# Antibody Fv substitutions against a bacterial RNA-binding S4 domain-containing protein

The target was a bacterial RNA-binding S4 domain-containing protein: MNVQHFELDREFITLDNLLKFLAIASSGGAAKVMVAEGLVKVNGEIEQRKTRKLRAGDVVRVHGGEEIHITGGVSPQ

The starting Fv, numbered sequentially along each chain: VH: EVQLVQSGAEVKKPGASVKVSCKASGYSFTNNWIHWVRQAPGQGLEWIGGIYPNFGRTKYRQKFQGRVTMTADTSTSTVYMELSSLRSEDTAVYYCARSGSPRFRLSSLFPFAVWGQGTLVTVSS VL: DVQVTQSPSSLSASVGDRVTITCRSSQSLEDSEDTSELSWYLHKPGKAPQLLIYEASNRESGVPDRFSGSGSGTDFTLTISSLQPEDFATYYCMQTYSTLQTFGQGTKVEIK

Predicted structure:
């Protein structure tokens, strides 16, 4: 299990964009399939919303693969 | 201010290798992809590959797989692209580019918003 | 690989002309939020390429409003409403739907 830290430079990133951005998924279409098939957990629970907003403190786990800890970000309070 | 500054022009013989540098400033170096794009004389822009320094993750167009290596030095905020077994058709201007717009970060992560000035690599016998 | 093809390869125009360039993708570039992963660039010899339009229709900061982008799915258009002397350049579309990005072959806009 490889734990990676993704430092967010914005308020959020959507789950499908994270997977594509990090090249875990090869395309937007591949990211959608991956999420729909239940291959991704957010904060310990399977997430099937492709556009799930991820913010600092969220933990993304890809089945059989990486664990990504979302850090940083802008807190626009 | 976000900037990418590349190393100077290179002249190489066929069969040699070239290593072009791209020094980044004004942003979180490790948390953004740096891409390499080239333009040969009379040709269009051609994407070569990219590197995500934080994870050391690379992606290369299949045409360049086996000949290109991208590396990062986080202590100097510098990315390198090395192209080996050079041929005359590798003569081109090589650009580095950062994905994502520095001003509209919430809108897109993927377009190439910031570019280096380019490095001419000439391969001649 | 996702391929994008531009038309025309070149065109001649005068200052003040309306210019239209098309880009066609081998597959849809829409993501799950109906965002088109297609961008447009301007490139002059001796200069770095410059981002004009991202997500098919969004103008990058600092780009004049005479540049506009439209389209979705597989068909995209860059329009220059009134060509200026600094707009004579080569224009490229680029898809970012795939992590293996692809540029169109370019459209050279020349002075008539």
């Amino acid at each position: 299990m490889n734990v990676q830290h993704f430092e967010l430079d914005r308020e959020f990133i959507t789950l499908d964009n994270l997977l594509k951005f990090l090249a875990i998924a090869s395309s937007g279409g591949a990211a959608k399939v991956m999420v729909a098939e239940g291959l991704v957990k957010v904060n310990g629970e399977i997430e099937q919303r492709k556009t799930r907003k991820l913010r600092a403190g969220d933990v993304v786990r890809v089945h059989g693969g990486e664990e990504i800890h979302i850090t940083g970000g802008v807190s626009p309070q | 201010e976000v900037q990418l500054v590349q190393s100077g022009a290179e002249v190489k013989k066929p069969g040699a290798s070239v290593k072009v540098s791209c020094k980044a400033s004004g942003y979180s170096f490790t948390n953004n992809w740096i891409h390499w794009v080239r333009q040969a004389p009379g040709q269009g822009l051609e994407w070569i590959g990219g590197i995500y320094p934080n994870f050391g993750r690379t992606k290369y167009r299949q045409k360049f797989q086996g000949r290109v290596t991208m590396t990062a030095d986080t202590s100097t905020s510098t990315v390198y692209m090395e192209l080996s077994s050079l041929r005359s058709e590798d003569t081109a201007v090589y650009y580095c580019a950062r994905s994502g717009s520095p001003r509209f970060r919430l809108s897109s992560l993927f377009p190439f918003a910031v570019w280096g000035q380019g490095t001419l690599v000439t391969v001649s016998s | 690989d996702v391929q994008v093809t531009q038309s025309p390869s070149s065109l001649s125009a005068s200052v003040g002309d309306r210019v239209t360039i098309t880009c066609r993708s081998s597959q849809s570039l829409e993501d799950s939020e109906d965002t088109s992963e297609l961008s447009w660039y301007l490139h002059k010899p001796g200069k770095a390429p410059q981002l004009l339009i991202y997500e098919a229709s969004n103008r990058e900061s600092g780009v004049p409003d005479r540049f506009s982008g439209s389209g979705s799915g597989t068909d995209f258009t860059l329009t220059i409403s009134s060509l200026q002397p600094e707009d004579f350049a080569t224009y490229y579309c680029m898809q970012t739907y795939s992590t293996l990005q692809t540029f169109g072959q370019g459209t050279k806009v020349e002075i008539k």

All structures and effects described here come from computational predictions of the binding interface, not from measurements.

## Step 1: VH R105E

VH R105E left predicted affinity about the same. This CDR-H3 arginine had only grazed target D9 and R10, and glutamate found no steady partner. Elsewhere, VL D31 gained a salt bridge to target K20 but also approached the like-charged target D16. The starting design remained the current lead.

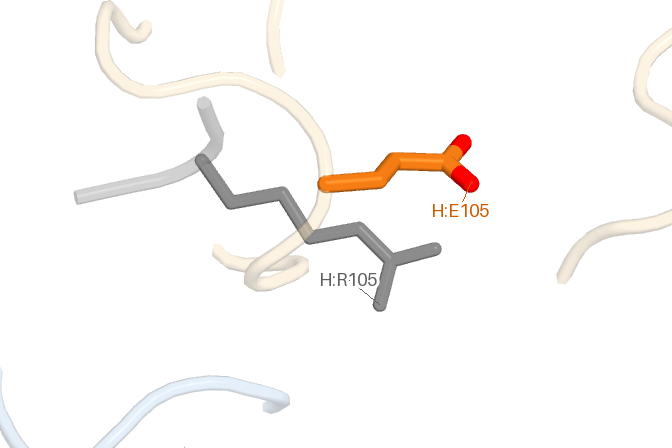
VH R105E, with the old side chain (gray) overlaid on the pose of the new one (orange) and no target residue (otherwise blue) close enough to draw. Throughout, dashed lines are the polar contacts of just the one model drawn; a bond that most other predictions lack is treated as absent in the text.

## Step 2: VH R105S

Serine at the same position, VH R105S, also had a neutral predicted effect and was not kept. It merely brushed target R10. Since positive, negative and small neutral side chains fared alike, this position probably contributed little.

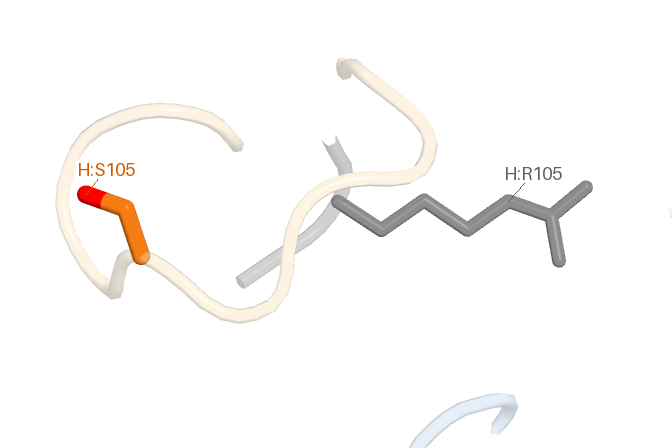
VH R105S, with the old binder overlaid on the new pose and no target residue in range.

## Step 3: VH F110H

With VH F110H in CDR-H3, predicted binding held steady and the current lead stayed. Phenylalanine had rested against target K20 and F21, whereas histidine kept only K20. Neighbouring VH L109 also lost touch with target R10 and I13. The contacts do not show why these losses were tolerated.

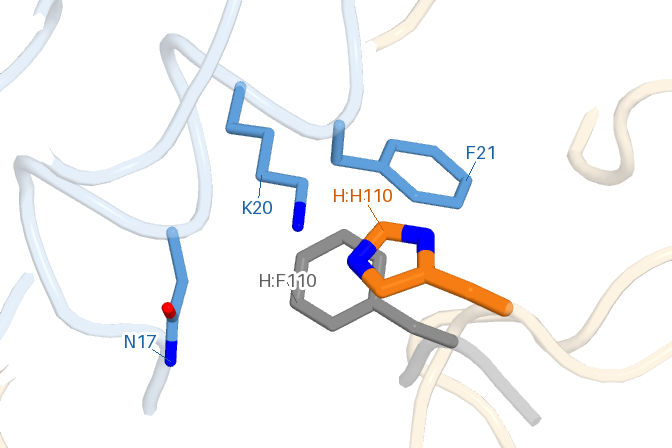
VH F110H beside target N17, K20 and F21.

## Step 4: VL T99D

VL T99D gave a poorer predicted binder and was dropped. The CDR-L3 threonine had fitted against target K20, A23 and S26 while hydrogen bonding to the S26 backbone. Aspartate stayed against S26 and preserved the main-chain bond, but lost the rest. A carboxylate probably could not replace threonine's methyl group and hydrogen-donating hydroxyl.

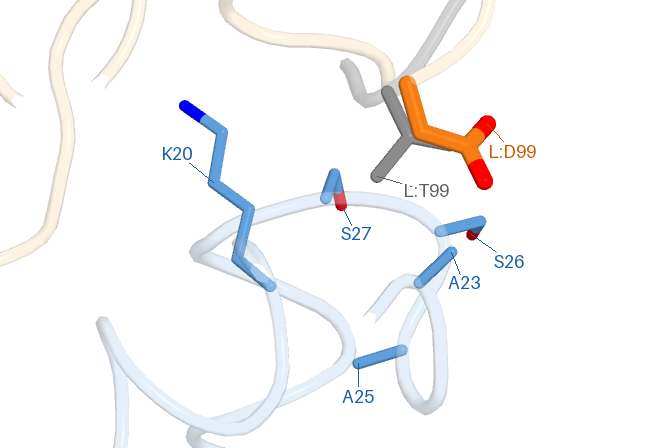
VL T99D among target K20, A23, A25, S26 and S27.

## Step 5: VL D31I

Predicted affinity was essentially unchanged by VL D31I, which was not retained. The CDR-L1 aspartate had made glancing contact with target N17 and K32. Isoleucine bonded to K32 through its backbone, while VL S32 lost its hydrogen bond to target D16, so gain and loss may have cancelled.

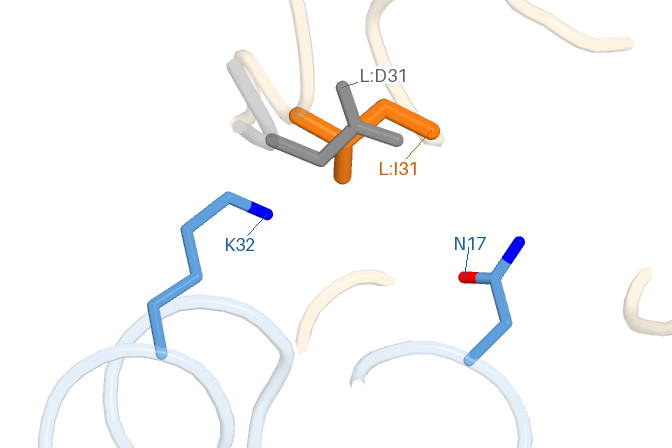
VL D31I near target N17 and K32.

## Step 6: VL Y97E

VL Y97E was predicted to strengthen binding, and this design became the current lead. The CDR-L3 tyrosine had leaned on target S27 and bonded to the target G29 backbone, while its own backbone bonded to target K20. Glutamate instead hydrogen bonded to the backbones of target G28 and G29, adding a main-chain link to G28.

These glycines sit where a loop gives way to a helix. Exposed NH groups at the start of a helix commonly welcome a carboxylate, which may explain the gain even though VL T99 lost contact with target A23.

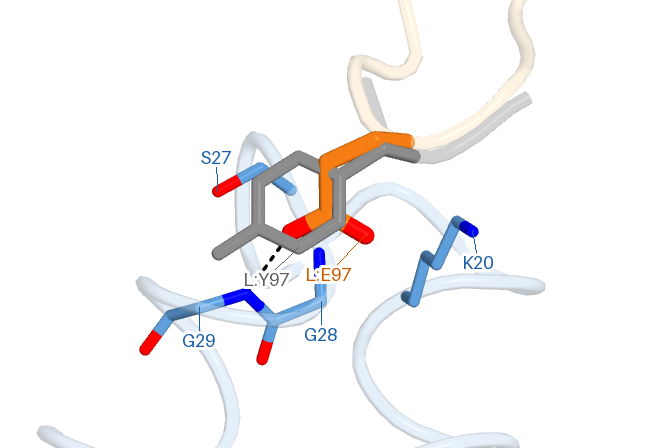
VL Y97E with target K20, S27, G28 and G29.

## Step 7: VH P102F

Added to the lead carrying VL Y97E, VH P102F made no appreciable difference to predicted binding and was left out. Neither proline nor phenylalanine at this CDR-H3 position touched the target consistently, so the extra hydrophobic surface apparently had nothing to cover.

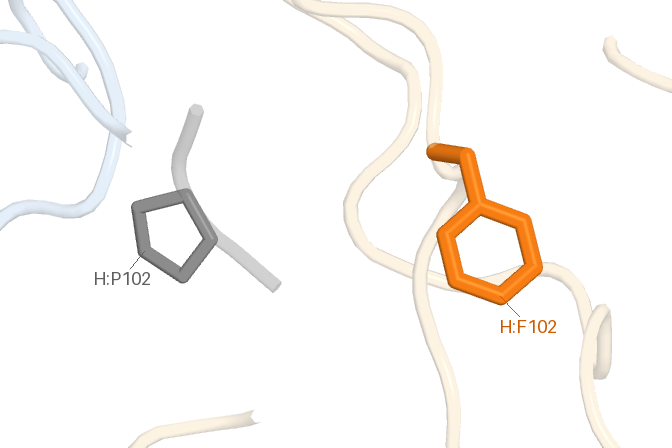
VH P102F, with the old binder superposed on the new pose and no target residue near enough to show.

## Step 8: VH W33Y

Predicted affinity fell with VH W33Y, so tryptophan stayed. In CDR-H1 it had lain against target F21 and A23 and hydrogen bonded to the F21 backbone. Tyrosine retained only the packing with F21. The indole's breadth and NH placement probably suited this site, and added CDR-H2 contacts did not compensate.

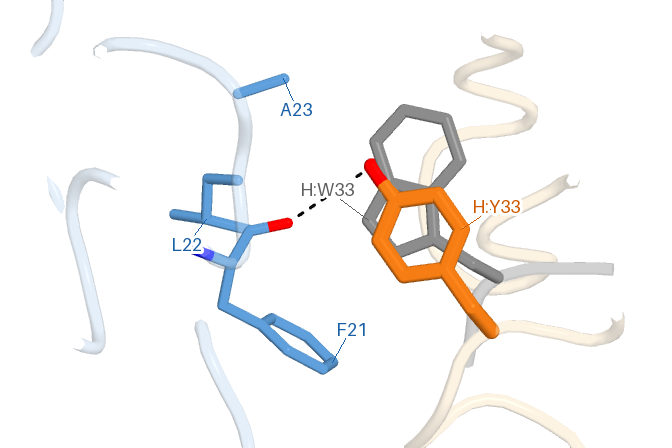
VH W33Y beside target F21, L22 and A23.

## Step 9: VL E37R

The predicted effect of VL E37R was negative, and it was discarded. The CDR-L1 glutamate had formed a salt bridge with target K20, while arginine put a positive charge near that lysine. Trading attraction for repulsion was the likely cost, although VL E97 picked up its own salt bridge to target K20.

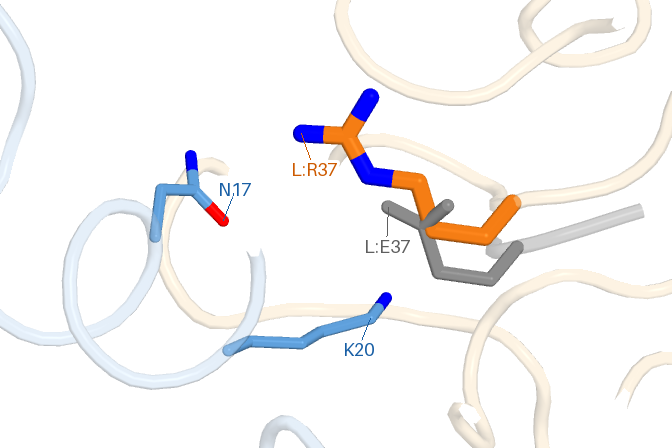
VL E37R near target N17 and K20.

## Step 10: VL E97N

VL E97N was predicted to weaken binding relative to the current lead, which kept its glutamate. The hydrogen bonds to target G28 and G29 vanished, leaving asparagine only loosely touching target K20 and S26 through G28. The shorter, neutral side chain may have lacked the reach or charge for this site.

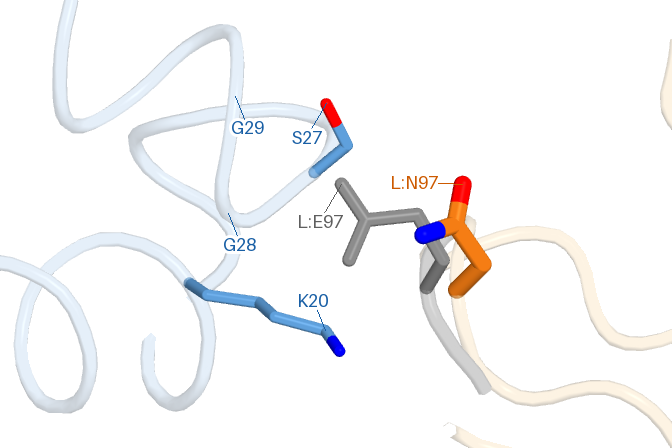
VL E97N with target K20, S27, G28 and G29.

## Step 11: VL E97I

VL E97I produced a far poorer predicted binder and was rejected. Isoleucine lost the bonds to target G28 and G29, offering only a backbone hydrogen bond to target K20. CDR-L1 contacts also disappeared, including the salt bridge from VL E37 to target K20. A branched hydrocarbon cannot accept hydrogen bonds, and it may also have disturbed the neighbouring loop.

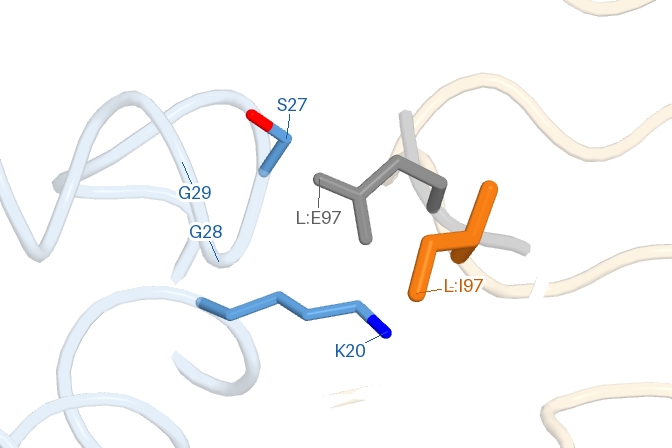
VL E97I with target K20, S27, G28 and G29.

## Step 12: VL S98N

VL S98N was neutral for predicted binding and was not carried forward. Both serine and asparagine only skimmed target S26 and S27, suggesting a peripheral CDR-L3 position. VL E97 gained a salt bridge to target K20, while CDR-L1 lost contacts with target K32 and T51.

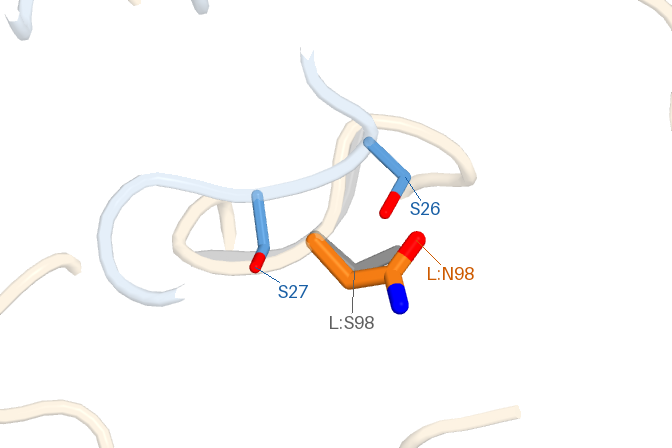
VL S98N next to target S26 and S27.

## Step 13: VH F55H

Predicted affinity rose with VH F55H, which joined VL Y97E in the current lead. Histidine preserved the CDR-H2 phenylalanine's contacts with target Q4 and L22 and added a hydrogen bond to the target H5 backbone. A flat ring with a polar nitrogen plausibly served both purposes. VH R57 also settled against target L22, and VL T99 against target K20.

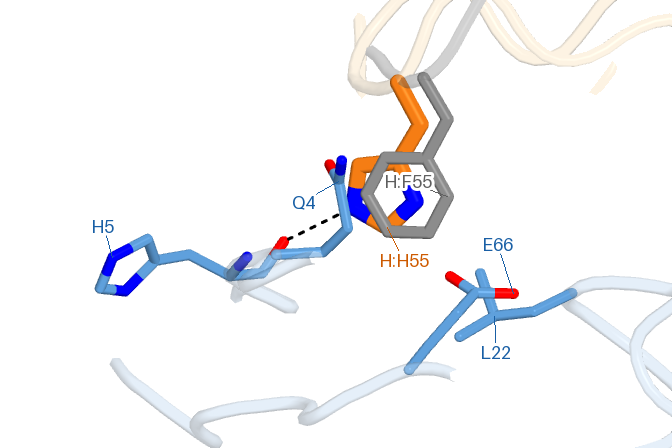
VH F55H among target Q4, H5, L22 and E66.

## Step 14: VH L109H

VH L109H had a strongly negative predicted effect, leaving the current lead in place. The CDR-H3 leucine had nestled among target R10, I13, N17 and F21, but histidine held no stable contact. The pose shifted, and VH N31 and VH R57 lost their bonds to the backbones of target E7 and L22, respectively. Leucine seems to have been a hydrophobic anchor that a polar ring could not replace.

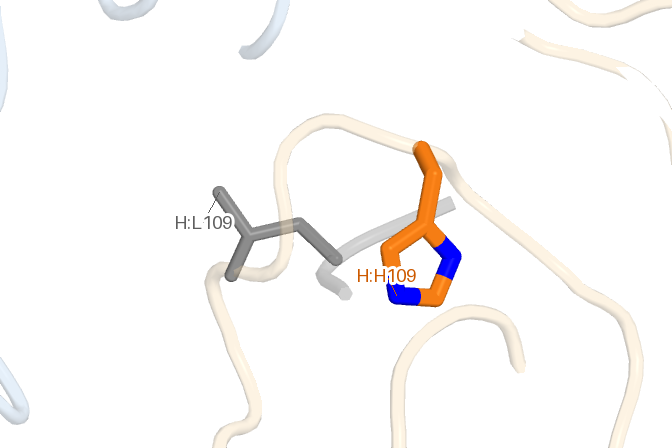
VH L109H, with the old binder overlaid on the new pose and no target residue close enough to draw.

## Step 15: VH F110D

Predicted affinity fell sharply with VH F110D, which was not kept. Aspartate lost phenylalanine's contacts with target K20 and F21, and VH L109 came away from target R10 and I13. No salt bridge to target K20 formed. Because histidine had been tolerated here on the starting design, a ring lying against that lysine was probably the important feature.

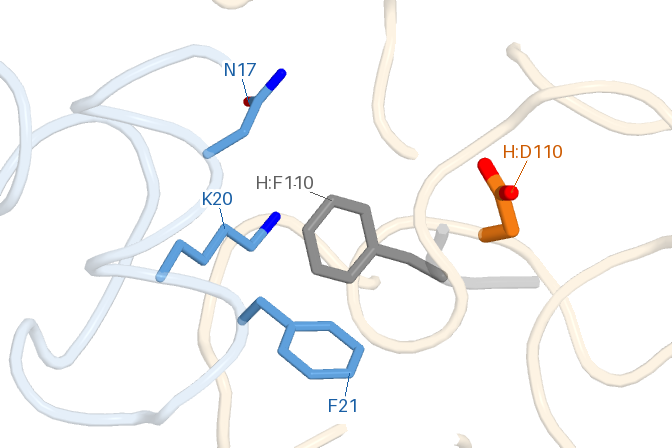
VH F110D beside target N17, K20 and F21.

## The final design and what the predictions favor

The best design combined VH F55H/VL Y97E and was a better predicted binder than the start, with a confidently modelled interface: VH: EVQLVQSGAEVKKPGASVKVSCKASGYSFTNNWIHWVRQAPGQGLEWIGGIYPNHGRTKYRQKFQGRVTMTADTSTSTVYMELSSLRSEDTAVYYCARSGSPRFRLSSLFPFAVWGQGTLVTVSS VL: DVQVTQSPSSLSASVGDRVTITCRSSQSLEDSEDTSELSWYLHKPGKAPQLLIYEASNRESGVPDRFSGSGSGTDFTLTISSLQPEDFATYYCMQTESTLQTFGQGTKVEIK

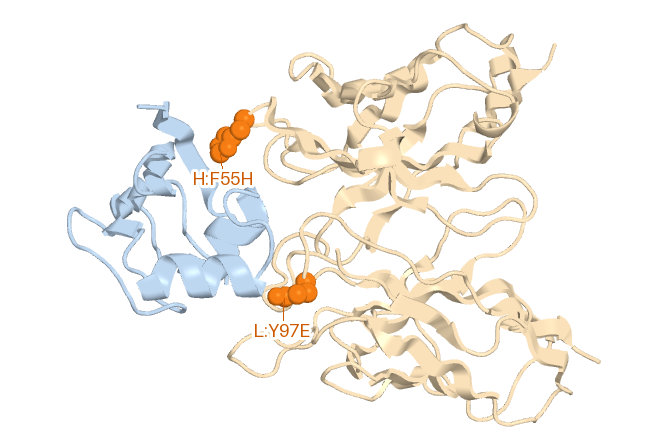
The whole final complex, with the target pale blue, the binder pale orange and the substituted side chains VH H55 and VL E97 as orange spheres.

On the VH side, the predictions favor covering the hydrophobic patch around target F21 and L22. That means leucine at VH 109, an aromatic ring at VH 110, and rings that also hydrogen bond to the target backbone: tryptophan at VH 33 and histidine at VH 55.

On the VL side, they favor well-placed polar groups: glutamate at VL 97 for the backbone of target G28 and G29, an acid at VL 37 for target K20, and threonine at VL 99 for target S26.

They argue against histidine at VH 109, aspartate at VH 110 and isoleucine at VL 97 most strongly, and also against tyrosine at VH 33, a positive charge at VL 37, asparagine at VL 97 and aspartate at VL 99. The substitutions tried at the fringe (VH 102, VH 105, VL 31 and VL 98) changed little. The predicted gains came where a residue already at the interface formed new hydrogen bonds to the target's backbone.